Editing a nanobody against a rosid RRM domain

The most distinctive residue of this site is a phenylalanine at the very end of the target chain, in a loop beside an open beta sheet. The target is an RRM domain-containing protein from rosids, possibly just one domain of it, and the binder is a 126-residue nanobody. Every structure and every effect on binding described here is a computed prediction, not a measurement.

Target sequence: MPPSAPIAAPSSYVPVQNVKDNPPCNTLFIGNLGENINEEELRSLLSAQPGFKQMKILRQERHTVCFIEFEDVNSATNVHHNLQGAVIPSSGSVGMRIQYPF

Starting nanobody: QVQLVESGGGSVQAGGSLRLSCAASGNIDGILAEGWFRQAPGKEREGVAALILGLGTTYYADSVKGRFTVSLDNAKNTVYLQMNSLKPEDTALYYCAAQHEKYLGEWKEVFEFDYWGQGTQVTVSA

The two are predicted to dock like this:
């Protein structure tokens, strides 16, 4: 009896499960936000996450990135998993890349 | 380019203290994060402590929480690692590392620091 193969139907962006990353910590780095990202939209999404503490958005000529701190590792880990690859309207059609920076 | 120079390593007995320094020079205005890493013989390099300069937030590995403190002296462009209550398992080569804003747009499979010092040895005897 062959095992069932799990198939995730592709969308505009599907995160790669089990991708290697740095060890979990309270802080996340978020990239792939697009140069025209709406900061208020991004802040509304992220500040609503349980355990949110503070964030800093960095804008450069061609890209925008974000560092975000949570109260504890579990809160950061939930966001790292749950928002991985999420697409917000002002980012165009690209999905967030969320990494542990340490 | 950015240069990082560690100092303050040495030998101490268990229970002792050391303060490591990481002096940064060169194109330092864009440094966003600085961290301390360590590598013991036969082990993988691990993160010890870090500071996100723009947020003031700090990170500590569980094994050093409560014993180590990272801090910044902006006037000297120097990040310190105060290490108290040292244990033999803290013995390692300690590296300072920095993340610069100019590399934030580059795709990387794993977030990595851009600049690294040569390391300073810390030896803790029982």
């Amino acid at each position: 009896m062959p095992p069932s193969a799990p198939i995730a139907a592709p969308s505009s962006y599907v995160p790669v499960q089990n991708v290697k990353d740095n060890p979990p910590c309270n802080t996340l780095f978020i990239g792939n936000l697009g140069e025209n990202i709406n900061e208020e939209e991004l802040r509304s999404l992220l500040s609503a996450q349980p355990g949110f503490k503070q964030m800093k958005i960095l804008r450069q000529e061609r890209h925008t990135v974000c560092f975000i701190e949570f109260e504890d590792v579990n809160s950061a880990t939930n966001v790292h998993h749950n928002l991985q690859g999420a697409v917000i309207p002002s980012s165009g059609s690209v999905g967030m890349r969320i990494q542990y920076p340490f | 380019q950015v240069q990082l120079v560690e100092s303050g390593g040495g030998s101490v007995q268990a229970g002792g203290s050391l303060r490591l320094s990481c002096a940064a020079s060169g194109n330092i205005d864009g440094i966003l994060a600085e961290g301390w890493f360590r590598q013991a013989p036969g082990k993988e390099r691990e993160g010890v402590a870090a500071l996100i300069l723009g947020l003031g937030t700090t990170y500590y590995a569980d094994s050093v929480k409560g014993r180590f403190t990272v801090s910044l002296d902006n006037a000297k462009n120097t990040v310190y690692l105060q290490m108290n209550s040292l244990k033999p398992e803290d013995t390692a080569l300690y590296y300072c590392a920095a993340q610069h804003e100019k590399y934030l747009g580059e795709w990387k499979e794993v977030f990595e620091f851009d600049y690294w010092g040569q390391g300073t040895q810390v030896t803790v005897s029982a």

Numbering runs sequentially along each chain, with no antibody scheme. At the start, the binder's CDR2 lies against that terminal residue, target F102, and the strands carrying target K56 and F67. CDR1 touches target L58, while CDR3 spans target F29, Q99 and the loop around D21. Each variant is built on the best design so far and compared with it.

1. L55T is a predicted loss for binding. In CDR2, the leucine rests against target Q54, M55, K56 and F67, and its backbone hydrogen-bonds to Q54. With threonine, the model cannot place the binder reliably. A short, polar side chain probably covers this stretch of sheet less well, and L55 stays.

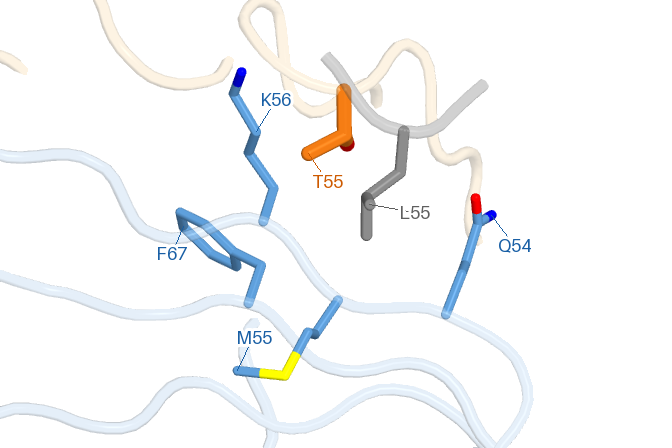
L55T near target Q54, M55, K56 and F67, with the old side chain gray, the new one orange and target residues blue. Throughout, dashed lines are the polar contacts of just the one model drawn; the text follows the consensus of the predictions, so the two can differ.

2. V110E sends predicted affinity down. This CDR3 valine sits against target K20 and D21, and the glutamate variant has no dependable pose. A nearby lysine might seem to invite an acid, but the aspartate next to it could repel one, and the valine's nonpolar surface is gone too. The edit is dropped.

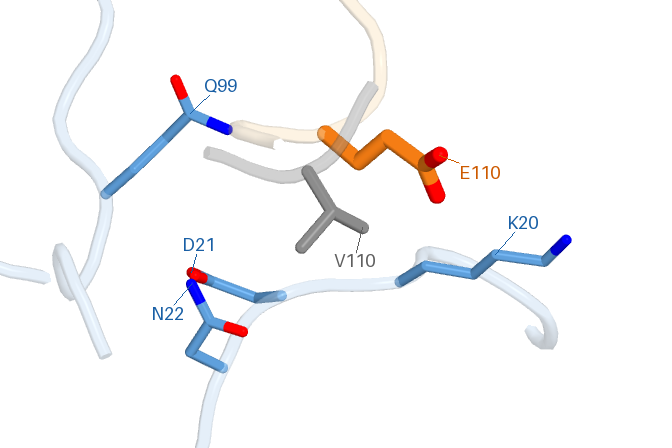
V110E beside target K20, D21, N22 and Q99.

3. With L32D, the binder is predicted to bind the target far less readily. The CDR1 leucine meets target L58, a simple hydrophobic pairing, and no trustworthy complex emerges with aspartate. The likely cost is pressing a charge against a greasy side chain that cannot compensate for the water it displaces. L32 is retained.

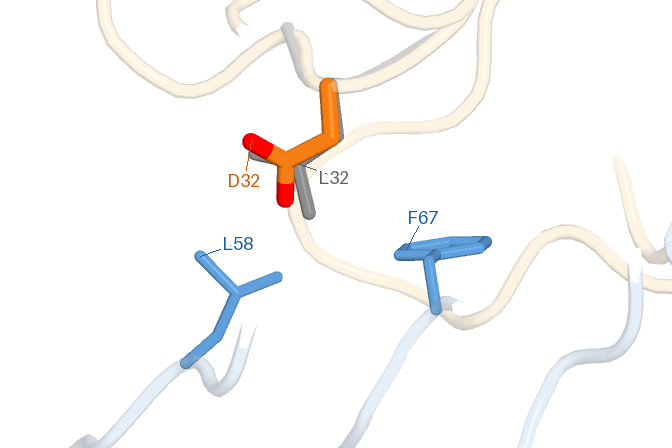
L32D near target L58 and F67, with the variant laid onto the earlier pose.

4. The K108A variant is modelled as performing on par with the best design so far. In CDR3, K108 hydrogen-bonds to target R97 and Q99 through its backbone. The alanine only grazes target V65, while binder E109 picks up a contact with target N32. The loop appears able to trade one arrangement for another, but with nothing gained, the lysine stays.

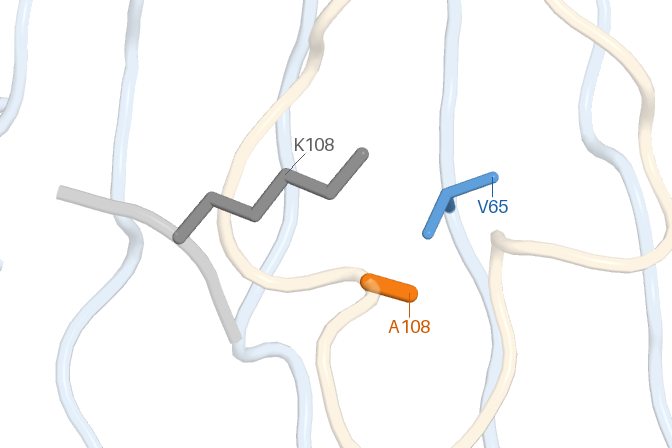
K108A near target V65, with the old binder laid onto the new pose.

5. With E101G, K102D and W107E installed, the nanobody is expected to be a roughly equivalent binder. These CDR3 edits remove E101's contact and backbone hydrogen bond with target Q60, and K102's faint brush with the same residue. W107 had leaned on target R97, whereas the glutamate just skims target H63. Binder L55 also loses its hydrogen bond to target Q54. The contacts do not explain why so much can go at so little cost, and the set is not adopted.

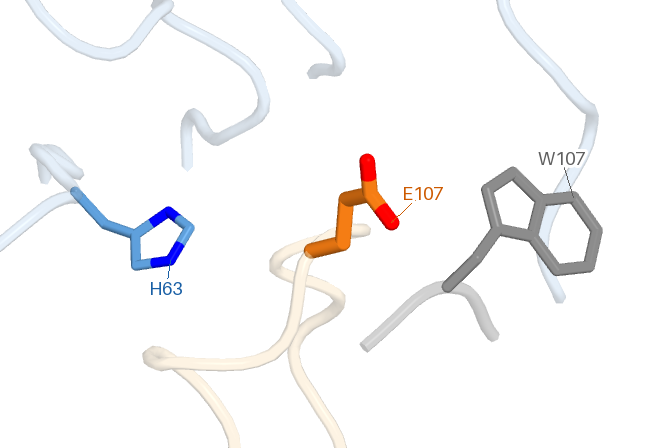
W107E near target H63, with the old binder laid onto the new pose.

6. L32D, L104I and G105Q together are a large predicted loss for binding. Beforehand, L32 touches target L58, while in CDR3 L104 covers target F29 and V65 and the G105 backbone bonds to target H63. Afterwards the pose is too uncertain to read. L32D caused a large drop by itself, so this says little about the other two edits. All three are discarded.

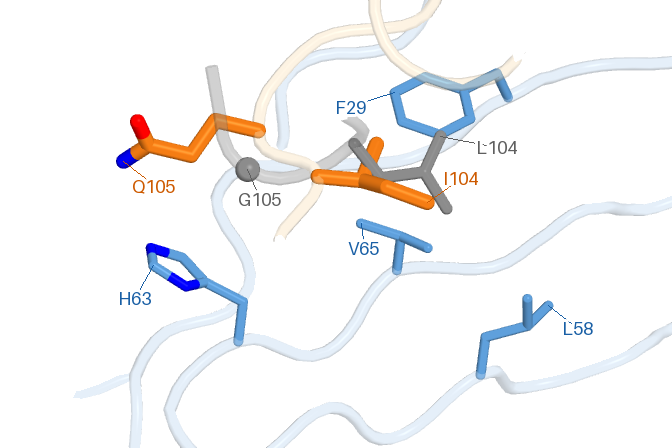
L104I and G105Q near target F29, L58, H63 and V65.

7. For F111K, predicted affinity falls sharply. This CDR3 ring nestles among target F29, F67 and P101, with its backbone hydrogen-bonded to target N22. The lysine variant yields no convincing placement. Its charged tip presumably finds no partner among aromatic rings and a proline, so the edit is rejected.

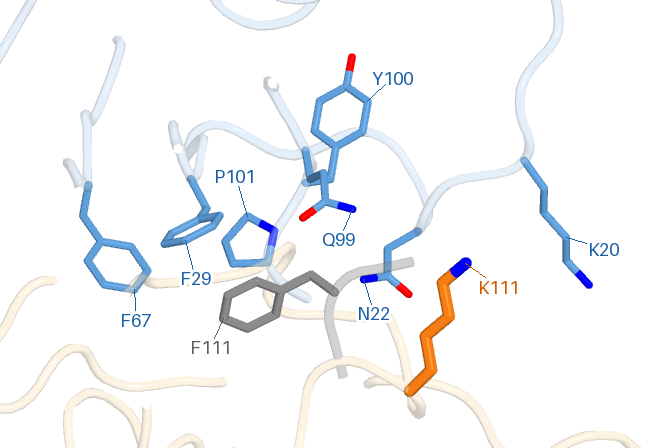
F111K among target N22, F29, F67 and P101, with the variant laid onto the earlier pose.

8. With F111M, the binder is predicted to bind the target more readily. Methionine keeps the backbone bond to target N22 and the contacts with F29 and P101, and touches target Q99 in place of F67. The binder's own Q99 gains a hydrogen bond to the backbone of target P101, while binder E101 loses its bond to target Q60. Read alongside the lysine result, this suggests a spot that wants nonpolar bulk but does not need a ring. F111M is carried forward.

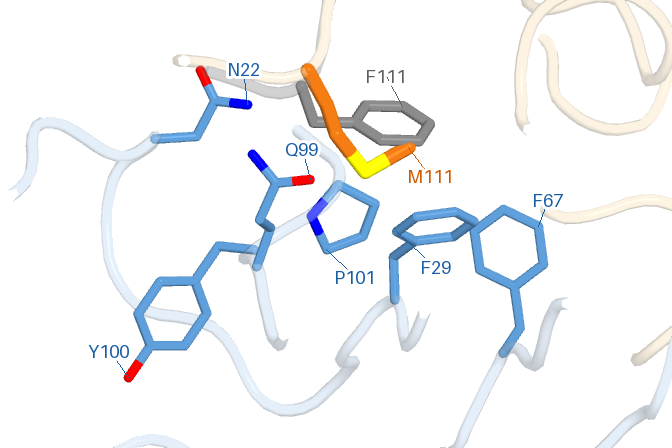
F111M among target N22, F29, F67, Q99 and P101.

9. In the prediction, the Y59L variant performs far better than the best design so far. The CDR2 tyrosine lies against target C25 and F102; leucine keeps both and adds target T27 and P101. The pose shifts, and binder E109 now hydrogen-bonds to target H63 and the backbone of target N32. In exchange, binder I52 leaves target F102, L104 leaves target F29, and the new bond from binder Q99 disappears. A smaller aliphatic side chain may let the binder settle more snugly by the target's terminus. Y59L is kept.

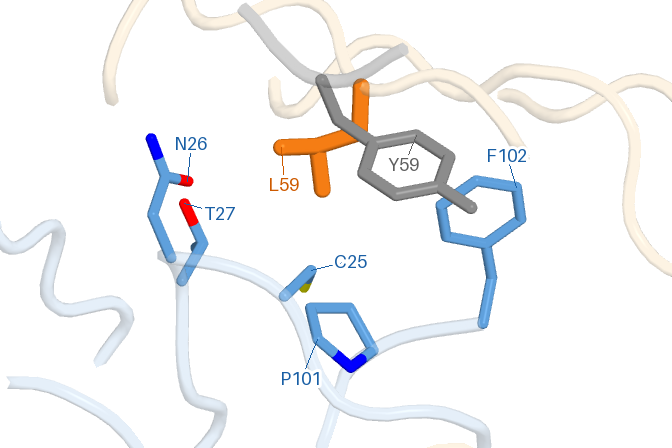
Y59L beside target C25, T27, P101 and F102.

10. With A33I, G54P and E109Y installed, the nanobody is expected to be a superior binder. In CDR1, A33 had no lasting contact, and isoleucine reaches target F67. In CDR2, G54 only brushed target K56, and proline lies across K56, L58 and F67. In CDR3, E109 gives up hydrogen bonds to target H63 and the backbone of N32, L33 and T64, and the tyrosine instead bonds through its own backbone to target Q99.

The pose moves again: binder L32 gains target F67, framework F37 meets target F102, and I52 reaches target P101. Binder K108 and V110 let go of target R97, and M111 no longer touches target F67, which it had regained. Fuller hydrophobic coverage of the sheet is a plausible cause, but no single edit can take the credit. All three go forward.

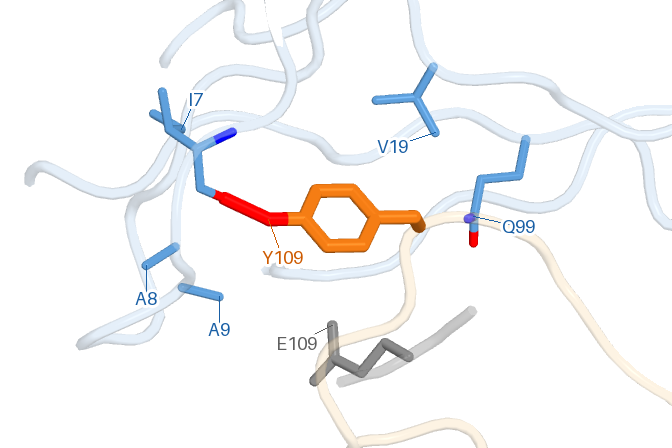
E109Y near target I7, A8, A9, V19 and Q99, with the old binder laid onto the new pose.

11. Y109H is a large predicted loss for binding. The tyrosine's steady link is its backbone hydrogen bond to target Q99, which histidine could in principle also make, yet the modelled complex becomes unreliable. The contacts do not account for this, though the larger ring may help hold CDR3 in shape. Y109 stays.

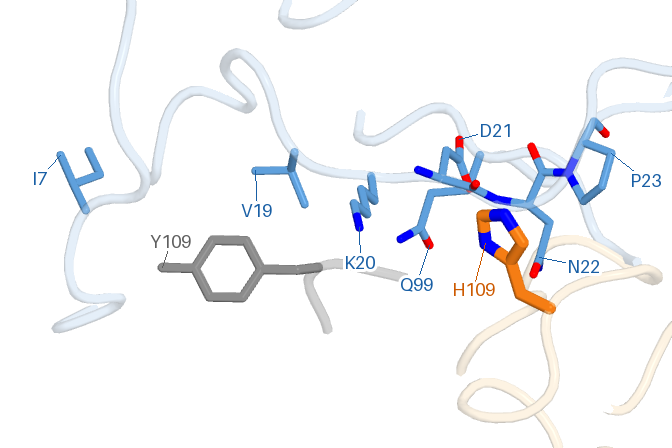
Y109H near target I7, V19, D21 and Q99, with the variant laid onto the earlier pose.

12. L32G, L55E and E101T together send predicted affinity steeply down. Glycine abandons L32's contacts with target L58 and F67, and threonine loses E101's contact with target Q60. L55 had covered target Q54, M55, F67 and I68, but glutamate only skirts target L58, R59 and Q60. The binder slides, pulling I33 off target F67 and P54 off target K56, and new contacts such as a hydrogen bond from binder D62 to target N26 do not make up for it. Losing both leucines probably matters, although the edits cannot be separated. None is kept.

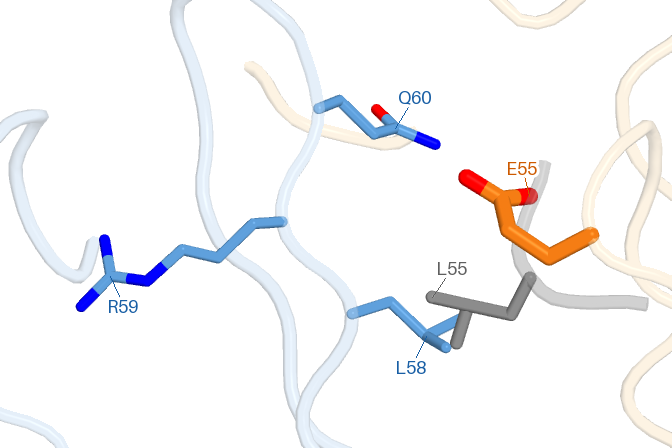
L55E near target L58, R59 and Q60, with the old binder laid onto the new pose.

13. With A50V, the binder is predicted to bind the target about as before. Alanine and valine both touch target F102 from CDR2, and binder L55 slips off target I68. There seems to be room for a little more bulk here but no reward for it, so A50 remains.

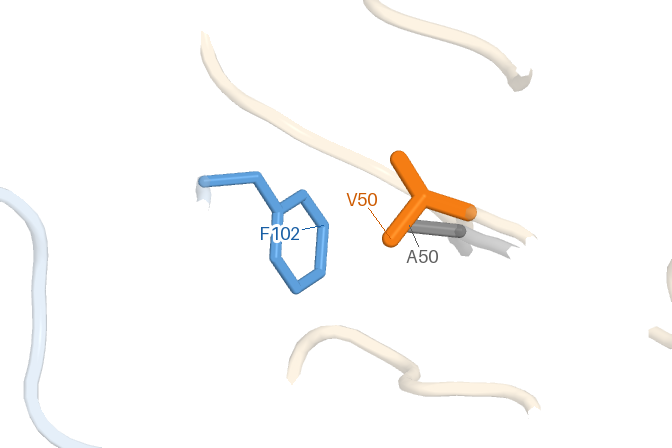
A50V beside target F102.

14. The variant carrying L55F, E101R and Y109F is computed to perform worse than the best design so far. F55 adds target K56 and E69 to the leucine's contacts but loses the backbone bond to Q54. R101 hydrogen-bonds to target Q60 and the backbone of R59, where glutamate simply touched Q60. F109 meets target Y13 and moves its backbone bond from target Q99 to R97. Elsewhere, binder L104 gains target Q60 and M111 gains target F67, but I52, P54 and L59 lose target F67, L58 and T27 respectively. The new contacts may come at the expense of CDR2's fit, though no one edit can be blamed. The set is dropped.

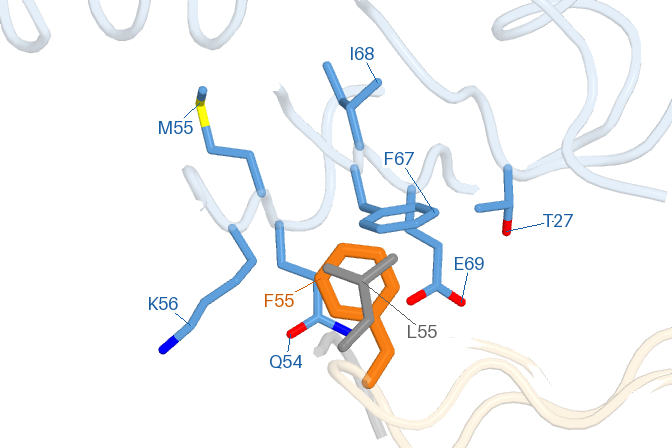
L55F against target Q54, M55, K56, F67, I68 and E69.

15. With L55R installed, the nanobody is expected to be a far inferior binder. The leucine's seat on target Q54, M55, F67 and I68 gives way to a pose the model cannot settle. Target E69 is close enough to suggest a salt bridge, but so is target K56, which could repel arginine. Together with the earlier edits here, this points to a preference for a medium-sized hydrophobic side chain. L55 stays.

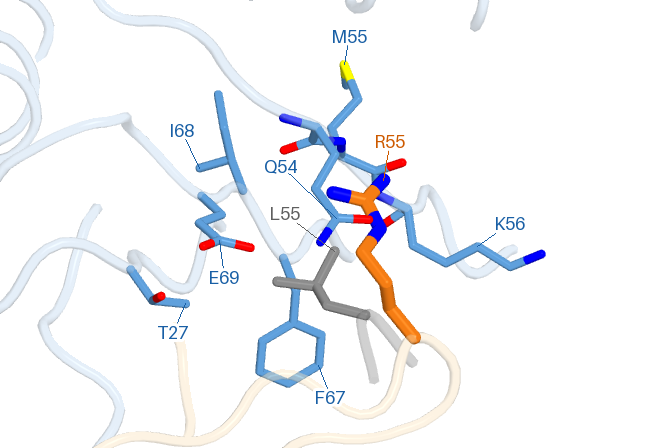
L55R near target Q54, K56, F67 and E69, with the variant laid onto the earlier pose.

16. E106D is predicted to be binding-neutral. Both acids make only glancing contact with target R97 from CDR3, so shortening the side chain has little to disturb. The edit is not carried forward.

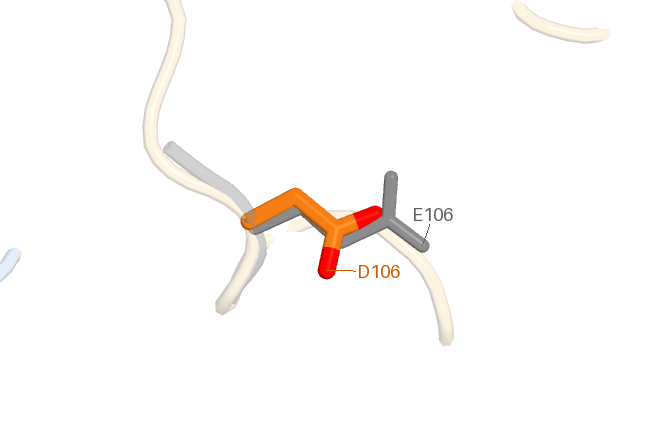
E106D, with no target residue close enough to be drawn.

17. For L59Y, predicted affinity drops a long way. The leucine now rests on target T27 and F102, and the restored tyrosine returns to C25 and F102. Binder I52 moves from target P101 to T27, and K108 loses its backbone bond to target Q99. This reversal supports the earlier inference that tyrosine fits this corner less well, even after other edits. L59 is retained.

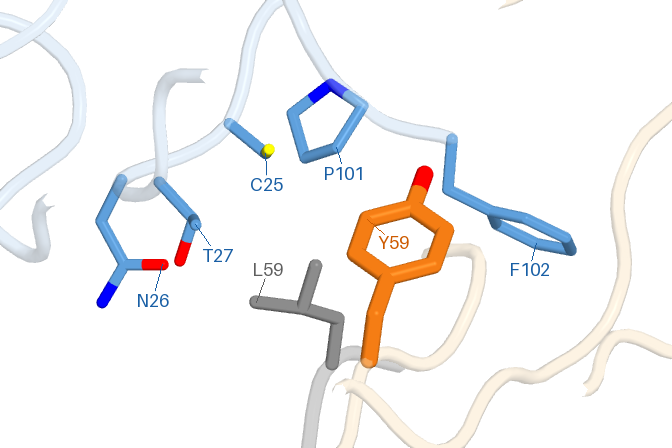
L59Y beside target C25, T27, P101 and F102.

18. With L104I, the binder is predicted to bind the target much as before. The leucine touches target F29 and V65 and makes a backbone hydrogen bond to target R97, while isoleucine touches target H63 and V65. Either shape seems acceptable next to the valine, and L104 stays.

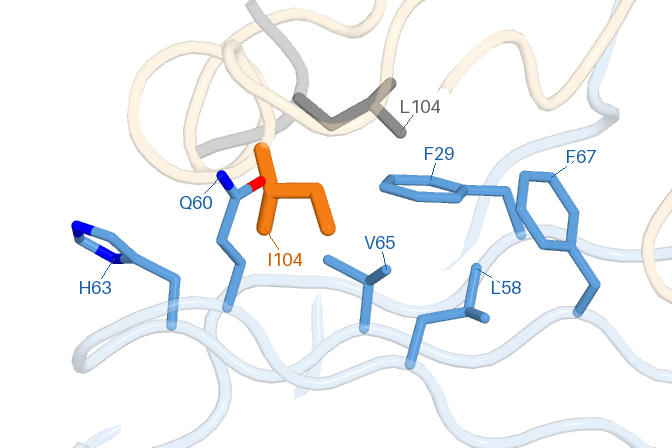
L104I near target F29, H63 and V65.

The best design overall is the one from variant 10, carrying A33I, G54P, Y59L, E109Y and F111M. It is predicted to bind far better than the starting nanobody, and its interface is modelled with confidence.

Final nanobody: QVQLVESGGGSVQAGGSLRLSCAASGNIDGILIEGWFRQAPGKEREGVAALILPLGTTLYADSVKGRFTVSLDNAKNTVYLQMNSLKPEDTALYYCAAQHEKYLGEWKYVMEFDYWGQGTQVTVSA

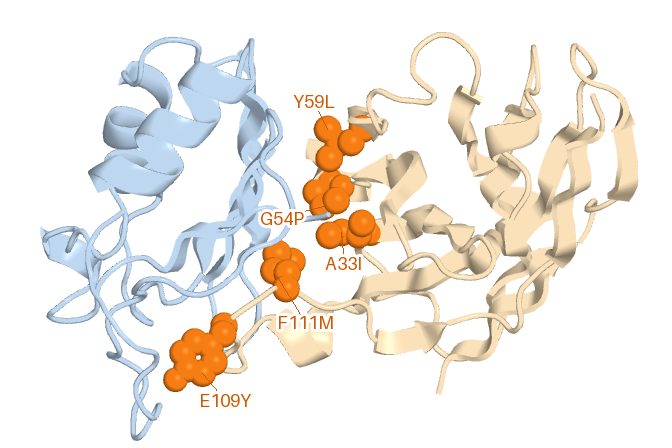
The whole final complex, with the target pale blue, the binder pale orange and side chains that differ from the start as orange spheres.

So what does this target want? The predictions favor nonpolar side chains across its sheet and terminal loop. The clearest cases are binder leucines at 32, against target L58 and F67; at 55, over target Q54, M55, F67 and I68; and at 59, between target T27 and F102. At binder 111, by target F29 and P101, methionine is favored over phenylalanine. Binder I33 and P54 add cover around target F67, although they were only tested together and with Y109.

In CDR3, the predictions favor tyrosine over histidine at 109 and valine over glutamate at 110, with the loop held by backbone hydrogen bonds to target N22, R97 and Q99. Binder positions 50, 101, 102, 104, 106, 107 and 108 look more forgiving, at least for the substitutions tried. The things to avoid are charges at 32, 55, 110 and 111, a small polar residue at 55, and tyrosine at 59. Close hydrophobic fit appears to count for more here than extra bulk or a hoped-for salt bridge.